# Antibody Mutations Against ThiS, Round by Round

Target, thiamine biosynthesis protein ThiS from an unclassified Chloroflexota: MTITIIYRRTETQIEKPVDLTVSKLLNQMNLLPEANLVIRKGELLTEHELIKDGDIIKIVPVISGGQL

Starting antibody Fv, heavy chain (HC) and light chain (LC), each numbered sequentially: VH: EVQLVESGAEVKKPGASVKVSCKASGYPFIVQFYHWVRQAPGQRLEWMGWISAAKGWTKYSQKFQDRVTITRDTSASTAYMELSSLRSEDTAIYYCARVDLPGVGTDSPEPPKIKVYWGQGTLVTVSS VL: QSALTQPASVSGSPGQSITISCTGTSSDVRNLKLVSWFQQHPGKAPKLMLYDDSTRASGVSSRFSGSKSGNTASLTISGLQAEDEADYYCSSDASGFTRVFGGGTKLTVL

This is the structural model for those sequences.
């Protein structure tokens, strides 16, 4: 089952690994948890939260507070 | 409707502190970033700092880092900027600004767009 | 005191094109990143015109375009109109996840 990752205005679909957490996803993408917000359905996910089949996951870098 | 409403104008003496509020309405406060920018009369914009509403993380301009504190109260959907040890050159309009980040607050995979919303500005006058 | 240098003023006639430059002068901003441009009319809050170096914000005319080369970013306004008379500010990432504004440029439409 796939999930959709939206990062820096790029949409990518991947097969969801078993027991994928937010922290594992960020690590696989070589992204620091303290430098990125992870959002599902408009809500902020914690590092330990499980990503589910069919999820649309938005990853927002906190660099420069959103580019003012 | 997206709206940022800042607290009213303030008159302060040198050496005092000021705390300006920025109340957000009509959108989720917690997933956004809030900046504080000031502009002295007839002068340039100066970036002061930002806060992540979700995490409470802050970054400050080197110029202001010793005197500025940016905070938020998530239950009140409000960001705050406090500037201490005021001087006459701190007389300025203080703006809060929200950066509307790609995909935040929606469930759709729409193309990311950035919007910036500004408060109406708060005049702080520092005079003896 | 701004690490981003802009000309103090530029002018043009209606229908012409003008360009406003923004140059990173310190090691903090020498590699311009995520450049935004803001328009500010007197007495008003700034308005986002461009971000990500060259992406137009929603509702911004295609007359506004941005580019970046080396340590200099440029805002170009084509088909100059009277309402374009305003102050223009660039901004860029600086070290430590901070932002910095340029000194601003007053555009006069003659």
């Amino acid at each position: 089952m796939t999930i959709t990752i939206i990062y820096r205005r790029t949409e990518t679909q991947i097969e969801k690994p078993v027991d994928l957490t937010v922290s594992k996803l960020l690590n696989q993408m070589n992204l620091l948890p303290e430098a990125n917000l992870v959002i599902r359905k408009g809500e902020l996910l914690t590092e330990h939260e499980l990503i589910k089949d069919g999820d649309i996951i938005k990853i927002v870098p906190v660099i420069s507070g959103g580019q003012l | 409707e997206v709206q940022l409403v800042e607290s009213g104008a303030e008159v302060k003496k040198p050496g005092a502190s000021v705390k300006v509020s920025c109340k957000a309405s009509g959108y989720p406060f917690i997933v956004q970033f809030y900046h504080w920018v000031r502009q002295a009369p007839g002068q340039r914009l100066e970036w002061m700092g930002w806060i992540s509403a979700a995490k409470g993380w802050t970054k400050y301009s080197q110029k202001f880092q010793d005197r500025v504190t940016i905070t938020r109260d998530t239950s009140a959907s409000t960001a705050y900027m406090e500037l201490s040890s005021l001087r006459s050159e701190d007389t300025a309009i203080y703006y809060c600004a929200r950066v509307d980040l790609p995909g935040v607050g929606t469930d759709s995979p729409e193309p990311p767009k950035i919007k910036v919303y500004w408060g109406q500005g708060t005049l702080v006058t520092v005079s003896s | 005191q701004s690490a981003l240098t802009q000309p103090a003023s530029v002018s043009g006639s209606p229908g012409q094109s003008i360009t406003i430059s923004c140059t990173g002068t310190s090691s903090d901003v020498r590699n311009l990143k995520l450049v935004s441009w803001f328009q500010q009319h007197p007495g008003k809050a700034p308005k986002l015109m461009l971000y990500d170096d060259s992406t137009r914000a929603s509702g911004v005319s295609s007359r506004f375009s941005g580019s970046k080369s080396g340590n200099t970013a440029s805002l170009t306004i084509s088909g100059l109109q009277a309402e374009d008379e305003a102050d223009y500010y660039c901004s860029s990432d600086a070290s430590g996840f901070t932002r910095v504004f340029g000194g601003g440029t007053k555009l006069t439409v003659l």

Every structure and every outcome below is a structure prediction model's opinion of the interface; nothing here was measured in a lab.

## Round 1: HC F33Y and HC G103D

The first reference is the starting antibody. HC Phe33 sits in CDR-H1 and HC Gly103 in CDR-H3. The model cannot place this antibody on the target with confidence, so neither residue has a contact we can trust.

Entry for F33Y plus G103D; relative to the reference, binding is predicted to persist about unchanged. The reference stays. In the new model, HC Tyr33 lies against the target's Val62, Gly65 and Gly66, while the backbone of HC Asp103 hydrogen-bonds to the target's Lys58. Tyrosine keeps phenylalanine's aromatic ring, which may be why little changes.

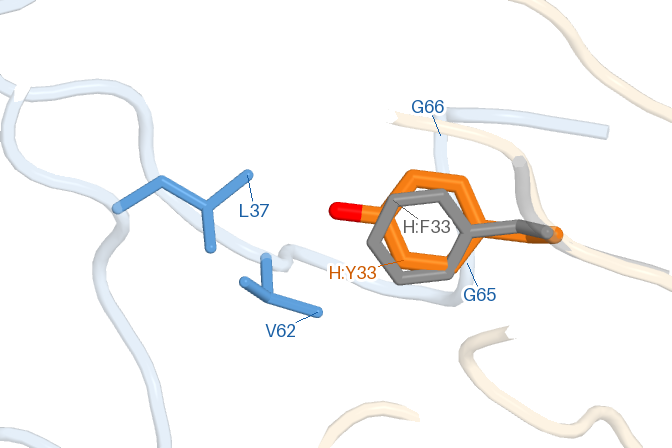
HC F33Y near the target's Leu37, Val62, Gly65 and Gly66, with the old side chain in gray, the new one in orange and the target's residues in blue. The close-ups each come from a single predicted structure, whose polar contacts are dashed; only those that persist from model to model count as bonds in the text.

## Round 2: HC D107N and LC T55V

HC Asp107 is in CDR-H3 and LC Thr55 in CDR-L2. The reference is still the starting antibody, so again there are no dependable contacts to describe.

If this binder is edited by D107N and T55V, it is predicted to bind about as strongly as before. The reference stays. The new pose is uncertain too. Asparagine removes aspartate's charge and valine removes threonine's hydroxyl, but the model offers no reliable contact through which either change could matter.

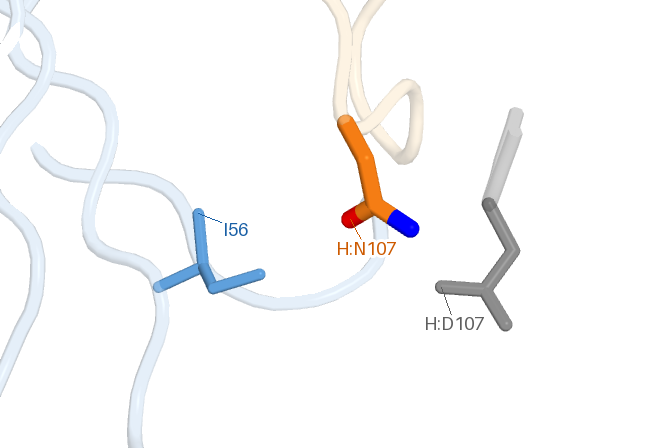
HC D107N, with the target's Ile56 drawn.

## Round 3: HC D107L and LC D93E

HC Asp107 returns, this time replaced by a greasy side chain. LC Asp93, in CDR-L3, becomes glutamate, which keeps the negative charge and adds length. Neither starting residue has a trustworthy contact.

Introduced into this binder, D107L with D93E is predicted to be a roughly neutral change for binding. The reference stays. Neither HC Leu107 nor LC Glu93 settles into lasting contact with the target, which fits the flat result.

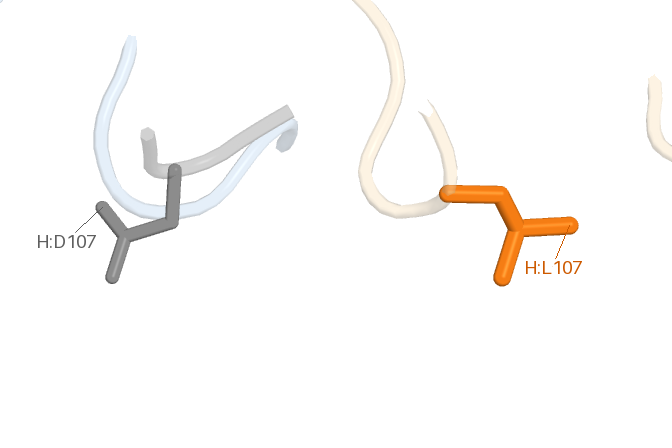
HC D107L, with no target residue close enough to be drawn.

## Round 4: HC G105A and LC D93E

D93E comes back with a different partner. HC Gly105, in CDR-H3, gains a single methyl group as alanine. The starting antibody is still the reference, so the old contacts remain unknown.

Entry for G105A plus D93E; relative to the reference, binding is predicted to improve. This double mutant becomes the new reference. HC Ala105 makes only slight contact with the target's Gly42, and LC Glu93 rests against the target's Ser64. D93E did not help alongside D107L, so the alanine or the pairing may matter, but no round tests G105A alone.

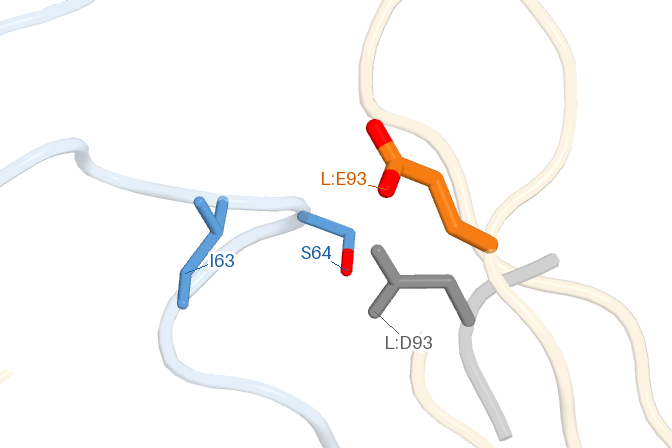
LC D93E beside the target's Ile63 and Ser64.

## Round 5: HC H35Y and LC S36Q

The reference now has a readable interface. The side chain of HC His35, in CDR-H1, hydrogen-bonds to the backbone of the target's Gly65 and touches Gly65 and Leu68. The side chain of LC Ser36, in CDR-L1, hydrogen-bonds to the backbone of the target's Gln67.

If this binder is edited by H35Y and S36Q, it is predicted to bind less strongly. The reference stays. The model loses confidence in the placement of both new residues. Each is larger than the one it replaces, so crowding around the target's tail is a plausible cause.

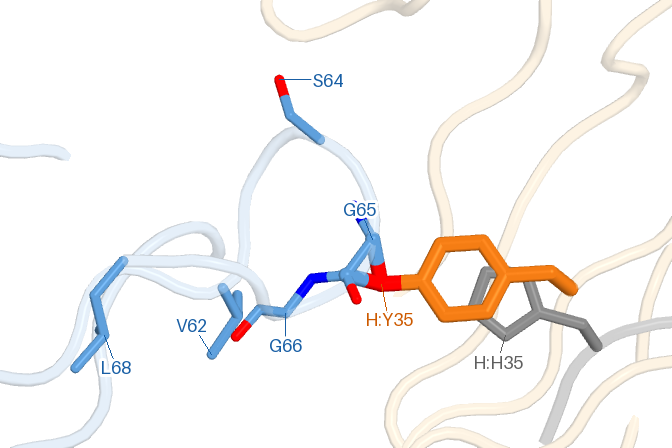
HC H35Y near the target's Val62, Ser64, Gly65, Gly66 and Leu68.

## Round 6: HC F33L and LC R99H

HC Phe33 lies against the target's Val62, Gly65 and Gly66. LC Arg99, in CDR-L3, hydrogen-bonds to the target's Ser64 and to the backbone of Leu68, and also touches Ser64 and Gln67.

Introduced into this binder, F33L with R99H is predicted to be a setback for binding. The reference stays. HC Leu33 keeps only faint contact with Val62 and Gly65. LC His99 hydrogen-bonds to the backbone of Gly66 and leans on Leu68. The whole pose shifts, and HC His35 loses its hydrogen bond to Gly65. Leucine lacks phenylalanine's flat ring, which may explain the thinner contact there.

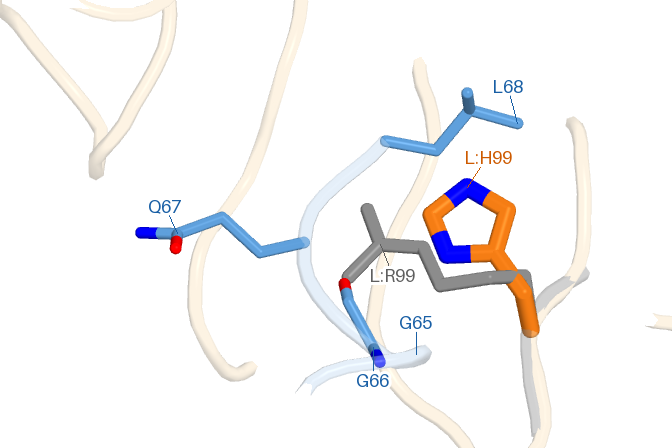
LC R99H near the target's Gly65, Gly66, Gln67 and Leu68.

## Round 7: HC A54R and LC S36D

HC Ala54, in CDR-H2, just grazes the target's Leu44. LC Ser36 again supplies its hydrogen bond to the backbone of Gln67.

Entry for A54R plus S36D; relative to the reference, binding is predicted to deteriorate sharply. The reference stays. Neither new residue can be placed with confidence. Both mutations put a charge where a small, uncharged side chain had been, and that may be costly, though the pair cannot be split.

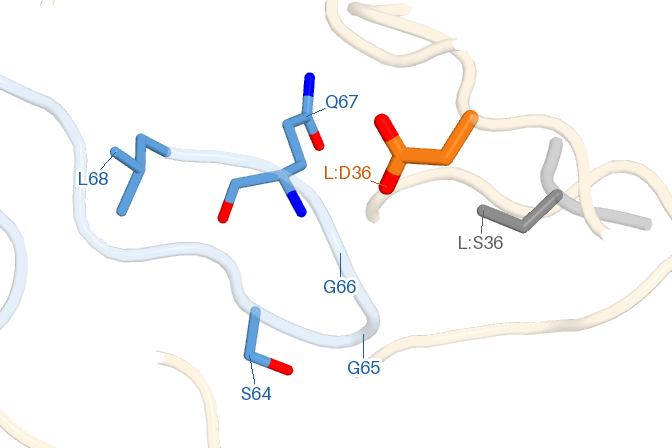
LC S36D near the target's Ser64, Gly65, Gly66, Gln67 and Leu68.

## Round 8: LC S91I and LC R99N

The side chain of LC Ser91, in CDR-L3, hydrogen-bonds to the backbone of the target's Leu68. LC Arg99 has the Ser64, Gln67 and Leu68 contacts described in round 6.

If this binder is edited by S91I and R99N, it is predicted to bind about as strongly as before. The reference stays. LC Ile91 swaps the hydrogen bond for greasy contact with Leu68, and LC Asn99 hydrogen-bonds to the backbones of Gly66 and Leu68. The pose shifts, with contacts both lost and gained. Asparagine is still polar enough to hydrogen-bond to the tail, which may help offset the losses.

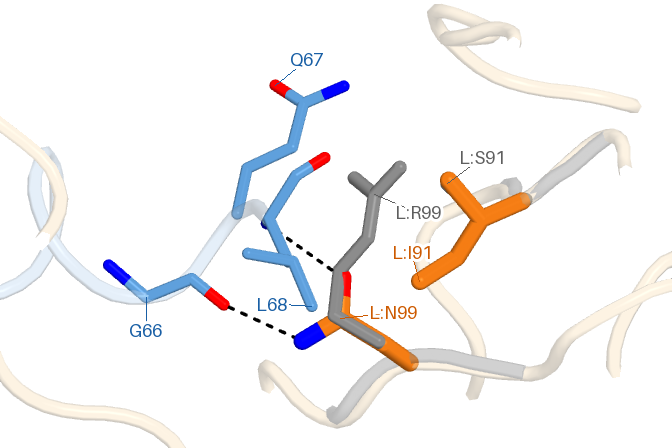
LC R99N and LC S91I near the target's Gly66, Gln67 and Leu68.

## Round 9: HC W57N and LC S91L

HC Trp57, in CDR-H2, covers a broad patch of the target: Pro33, Glu34, Ala35, Leu37 and Val62. LC Ser91 has its hydrogen bond to the backbone of Leu68.

Introduced into this binder, W57N with S91L is predicted to be a setback for binding. The reference stays. Neither replacement is placed confidently. Asparagine is small and polar, so it probably cannot replace tryptophan's large nonpolar surface, although S91L may contribute to the loss.

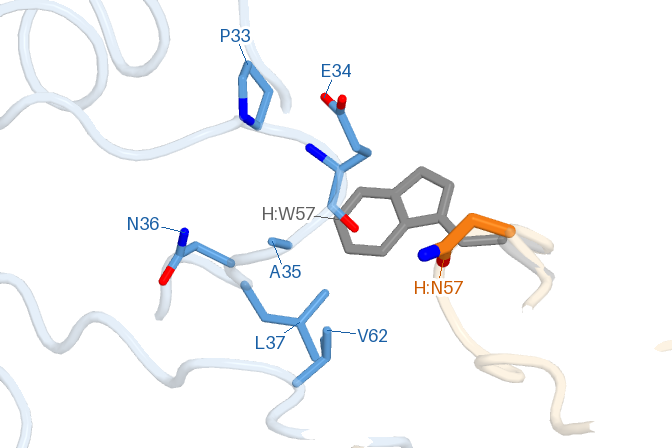
HC W57N near the target's Pro33, Glu34, Ala35, Asn36, Leu37 and Val62.

## Round 10: HC V104E and HC S108D

Both residues are in CDR-H3, and both use their backbones to hydrogen-bond to the target's Lys58. The side chain of HC Val104 also rests against the target's Val60.

Entry for V104E plus S108D; relative to the reference, binding is predicted to deteriorate. The reference stays. Confidence in both positions disappears. Two acids near a lysine might sound attractive, but a charged glutamate is a poor match for the nonpolar Val60, which may outweigh any benefit.

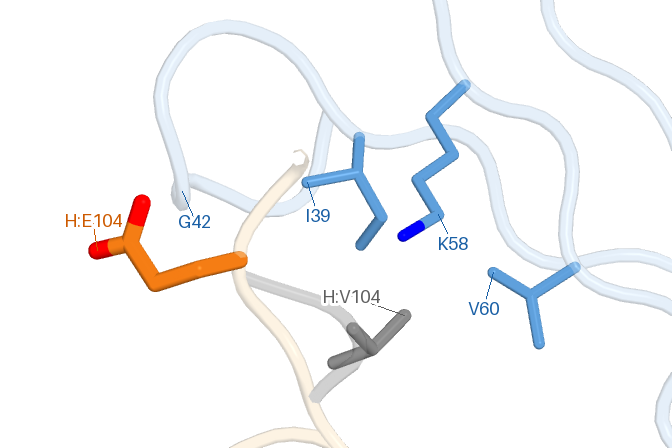
HC V104E near the target's Ile39, Gly42, Lys58 and Val60.

## Round 11: HC S52L and LC F97G

HC Ser52, in CDR-H2, has no lasting contact with the target. LC Phe97, in CDR-L3, lies against the target's Ala35.

If this binder is edited by S52L and F97G, it is predicted to bind more strongly. This version becomes the new reference. HC Leu52 now meets the target's Leu37, while LC Gly97 only brushes Ser64 and Gly65. Pairing leucine with leucine is a sensible nonpolar match and may account for some of the gain, but the two mutations are never separated.

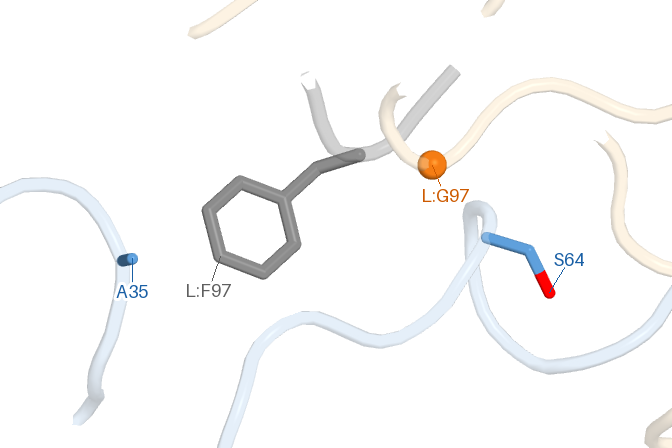
LC F97G near the target's Ala35 and Ser64.

## Round 12: HC F29S and HC P102I

HC Phe29 is in CDR-H1 and HC Pro102 in CDR-H3. Neither has a steady contact with the target.

Introduced into this binder, F29S with P102I is predicted to be a large improvement for binding. The pair is carried forward as the new reference. HC Ser29 and HC Ile102 still do not touch the target steadily, so any benefit must be indirect. Elsewhere, HC Lys55 gains a hydrogen bond to the backbone of Leu45, HC Ala105 settles against Gly42, and HC Glu110 forms a salt bridge with the target's Arg9. The contacts do not show how the mutations bring this about.

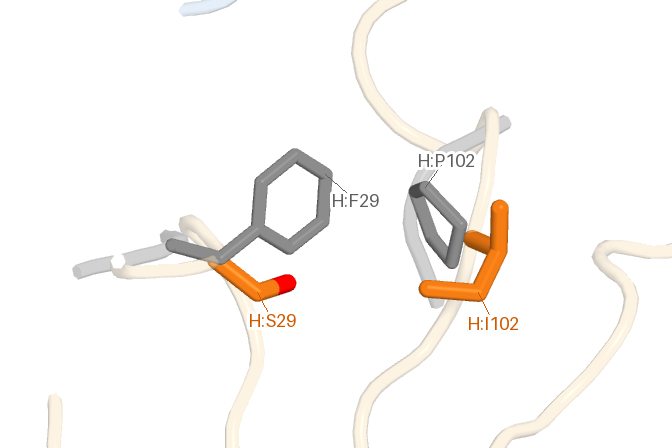
HC F29S and HC P102I, with no target residue close enough to be drawn.

## Round 13: HC I30P and HC D107L

HC Ile30, in CDR-H1, lies against the target's Ile39. HC Asp107 now touches the target's Ile56.

Entry for I30P plus D107L; relative to the reference, binding is predicted to deteriorate. The reference stays. HC Pro30 has only faint contact with Gly42 and Leu44, whereas HC Leu107 reaches both Ile6 and Ile56. The extra greasy contact at 107 does not rescue the pair. Losing the isoleucine-to-isoleucine contact at position 30 is a possible reason.

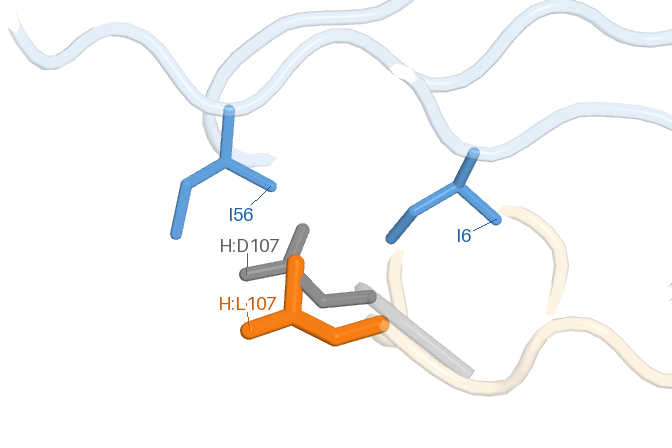
HC D107L near the target's Ile6 and Ile56.

## Round 14: HC L52Y and LC L34H

HC Leu52 meets the target's Leu37. LC Leu34, in CDR-L1, touches the target's Ile63 and Gln67.

If this binder is edited by L52Y and L34H, it is predicted to bind far less strongly. The reference stays. Both new residues keep the same target neighbors, so their own contacts do not explain so large a drop. Some nearby heavy-chain contacts are lost and others gained. Both replacements are more polar than leucine, which may suit these nonpolar neighbors less well.

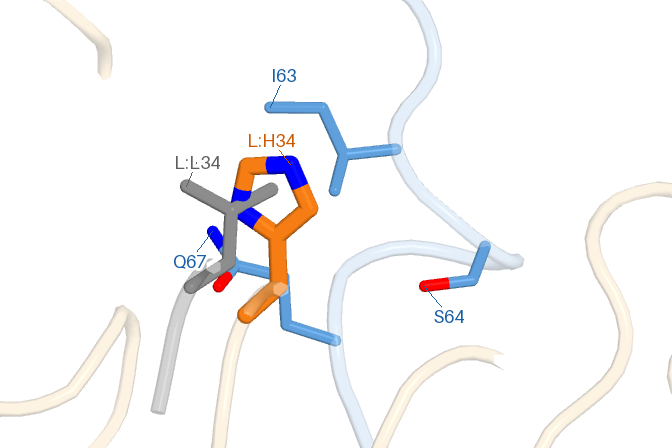
LC L34H near the target's Ile63, Ser64 and Gln67.

## Round 15: HC V31I and LC E93Y

HC Val31, in CDR-H1, touches the target's Leu37. LC Glu93 rests against Ser64.

Introduced into this binder, V31I with E93Y is predicted to be a setback for binding. The reference stays. Both new residues actually reach further: HC Ile31 adds Val60, and LC Tyr93 adds Ile63. Meanwhile, HC Lys55 loses its hydrogen bond to Leu45, and HC Ala105 loses Gly42. The larger side chains may disturb a fit that was already good.

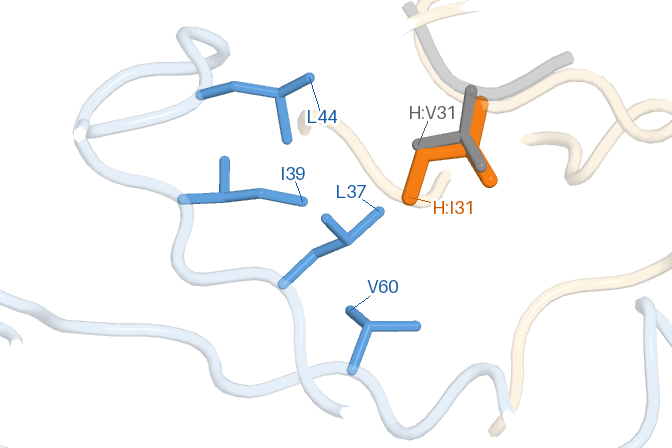
HC V31I near the target's Leu37, Ile39, Leu44 and Val60.

## Round 16: HC T106S and LC D53E

HC Thr106, in CDR-H3, hydrogen-bonds to the target's Lys58 through its backbone. LC Asp53, in CDR-L2, has no steady contact with the target.

Entry for T106S plus D53E; relative to the reference, binding is predicted to persist about unchanged. The reference stays. HC Ser106 keeps the backbone hydrogen bond, and LC Glu53 remains without a steady contact. Both swaps are conservative, in keeping with the flat result.

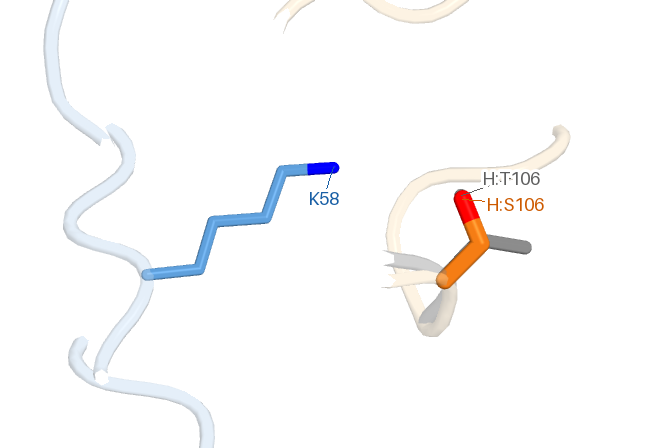
HC T106S beside the target's Lys58.

## The final design

The best design is the one from round 12, predicted to bind far better than the starting antibody. It carries HC F29S, S52L, P102I and G105A, and LC D93E and F97G.

Final antibody Fv, HC and LC: VH: EVQLVESGAEVKKPGASVKVSCKASGYPSIVQFYHWVRQAPGQRLEWMGWILAAKGWTKYSQKFQDRVTITRDTSASTAYMELSSLRSEDTAIYYCARVDLIGVATDSPEPPKIKVYWGQGTLVTVSS VL: QSALTQPASVSGSPGQSITISCTGTSSDVRNLKLVSWFQQHPGKAPKLMLYDDSTRASGVSSRFSGSKSGNTASLTISGLQAEDEADYYCSSEASGGTRVFGGGTKLTVL

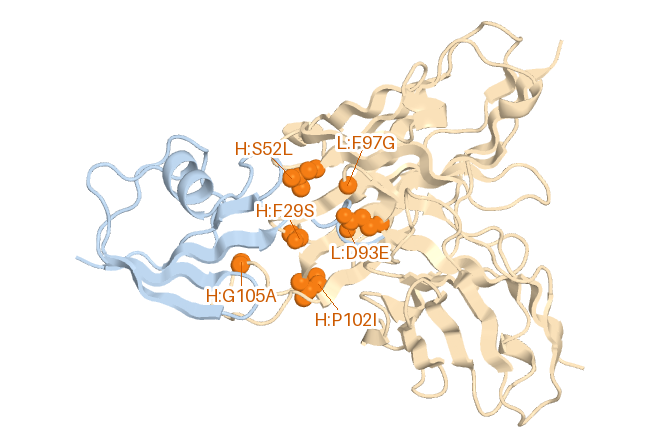
The whole final complex, with the target in pale blue, the binder in pale orange and the side chains that differ from the start as orange spheres.

## What this target wants from a binder

The predictions favor nonpolar heavy-chain side chains against the target's greasy face. HC Ile30, Val31, Leu52 and Trp57 meet Ile39, Leu37 and the patch around Pro33 and Val62. Proline at 30, tyrosine at 52 and asparagine at 57 all appear in weaker predicted pairs, and even the modest enlargement V31I does.

Around the target's tail, from Ile63 to Leu68, they favor a snug, mostly polar fit: HC His35 and LC Ser36, Ser91 and Arg99 hydrogen-bond there, while HC Phe33 and LC Leu34 add nonpolar contact. Larger or charged replacements at LC 36 look risky. LC 91 and 99 seem more tolerant, since S91I with R99N is predicted to be neutral.

In CDR-H3, the backbones of HC Val104, Thr106 and Ser108 hold Lys58, so side chains there should leave that arrangement undisturbed. A small residue suits HC 105, and an acid at HC 110 can pair with Arg9.

The main things to avoid are charge at snug or nonpolar positions and extra bulk where the fit is already close. Because every round changes two residues at once, these remain leanings rather than rules. The largest predicted gain came from two residues that do not steadily touch the target at all, a reminder that contacts tell only part of the story.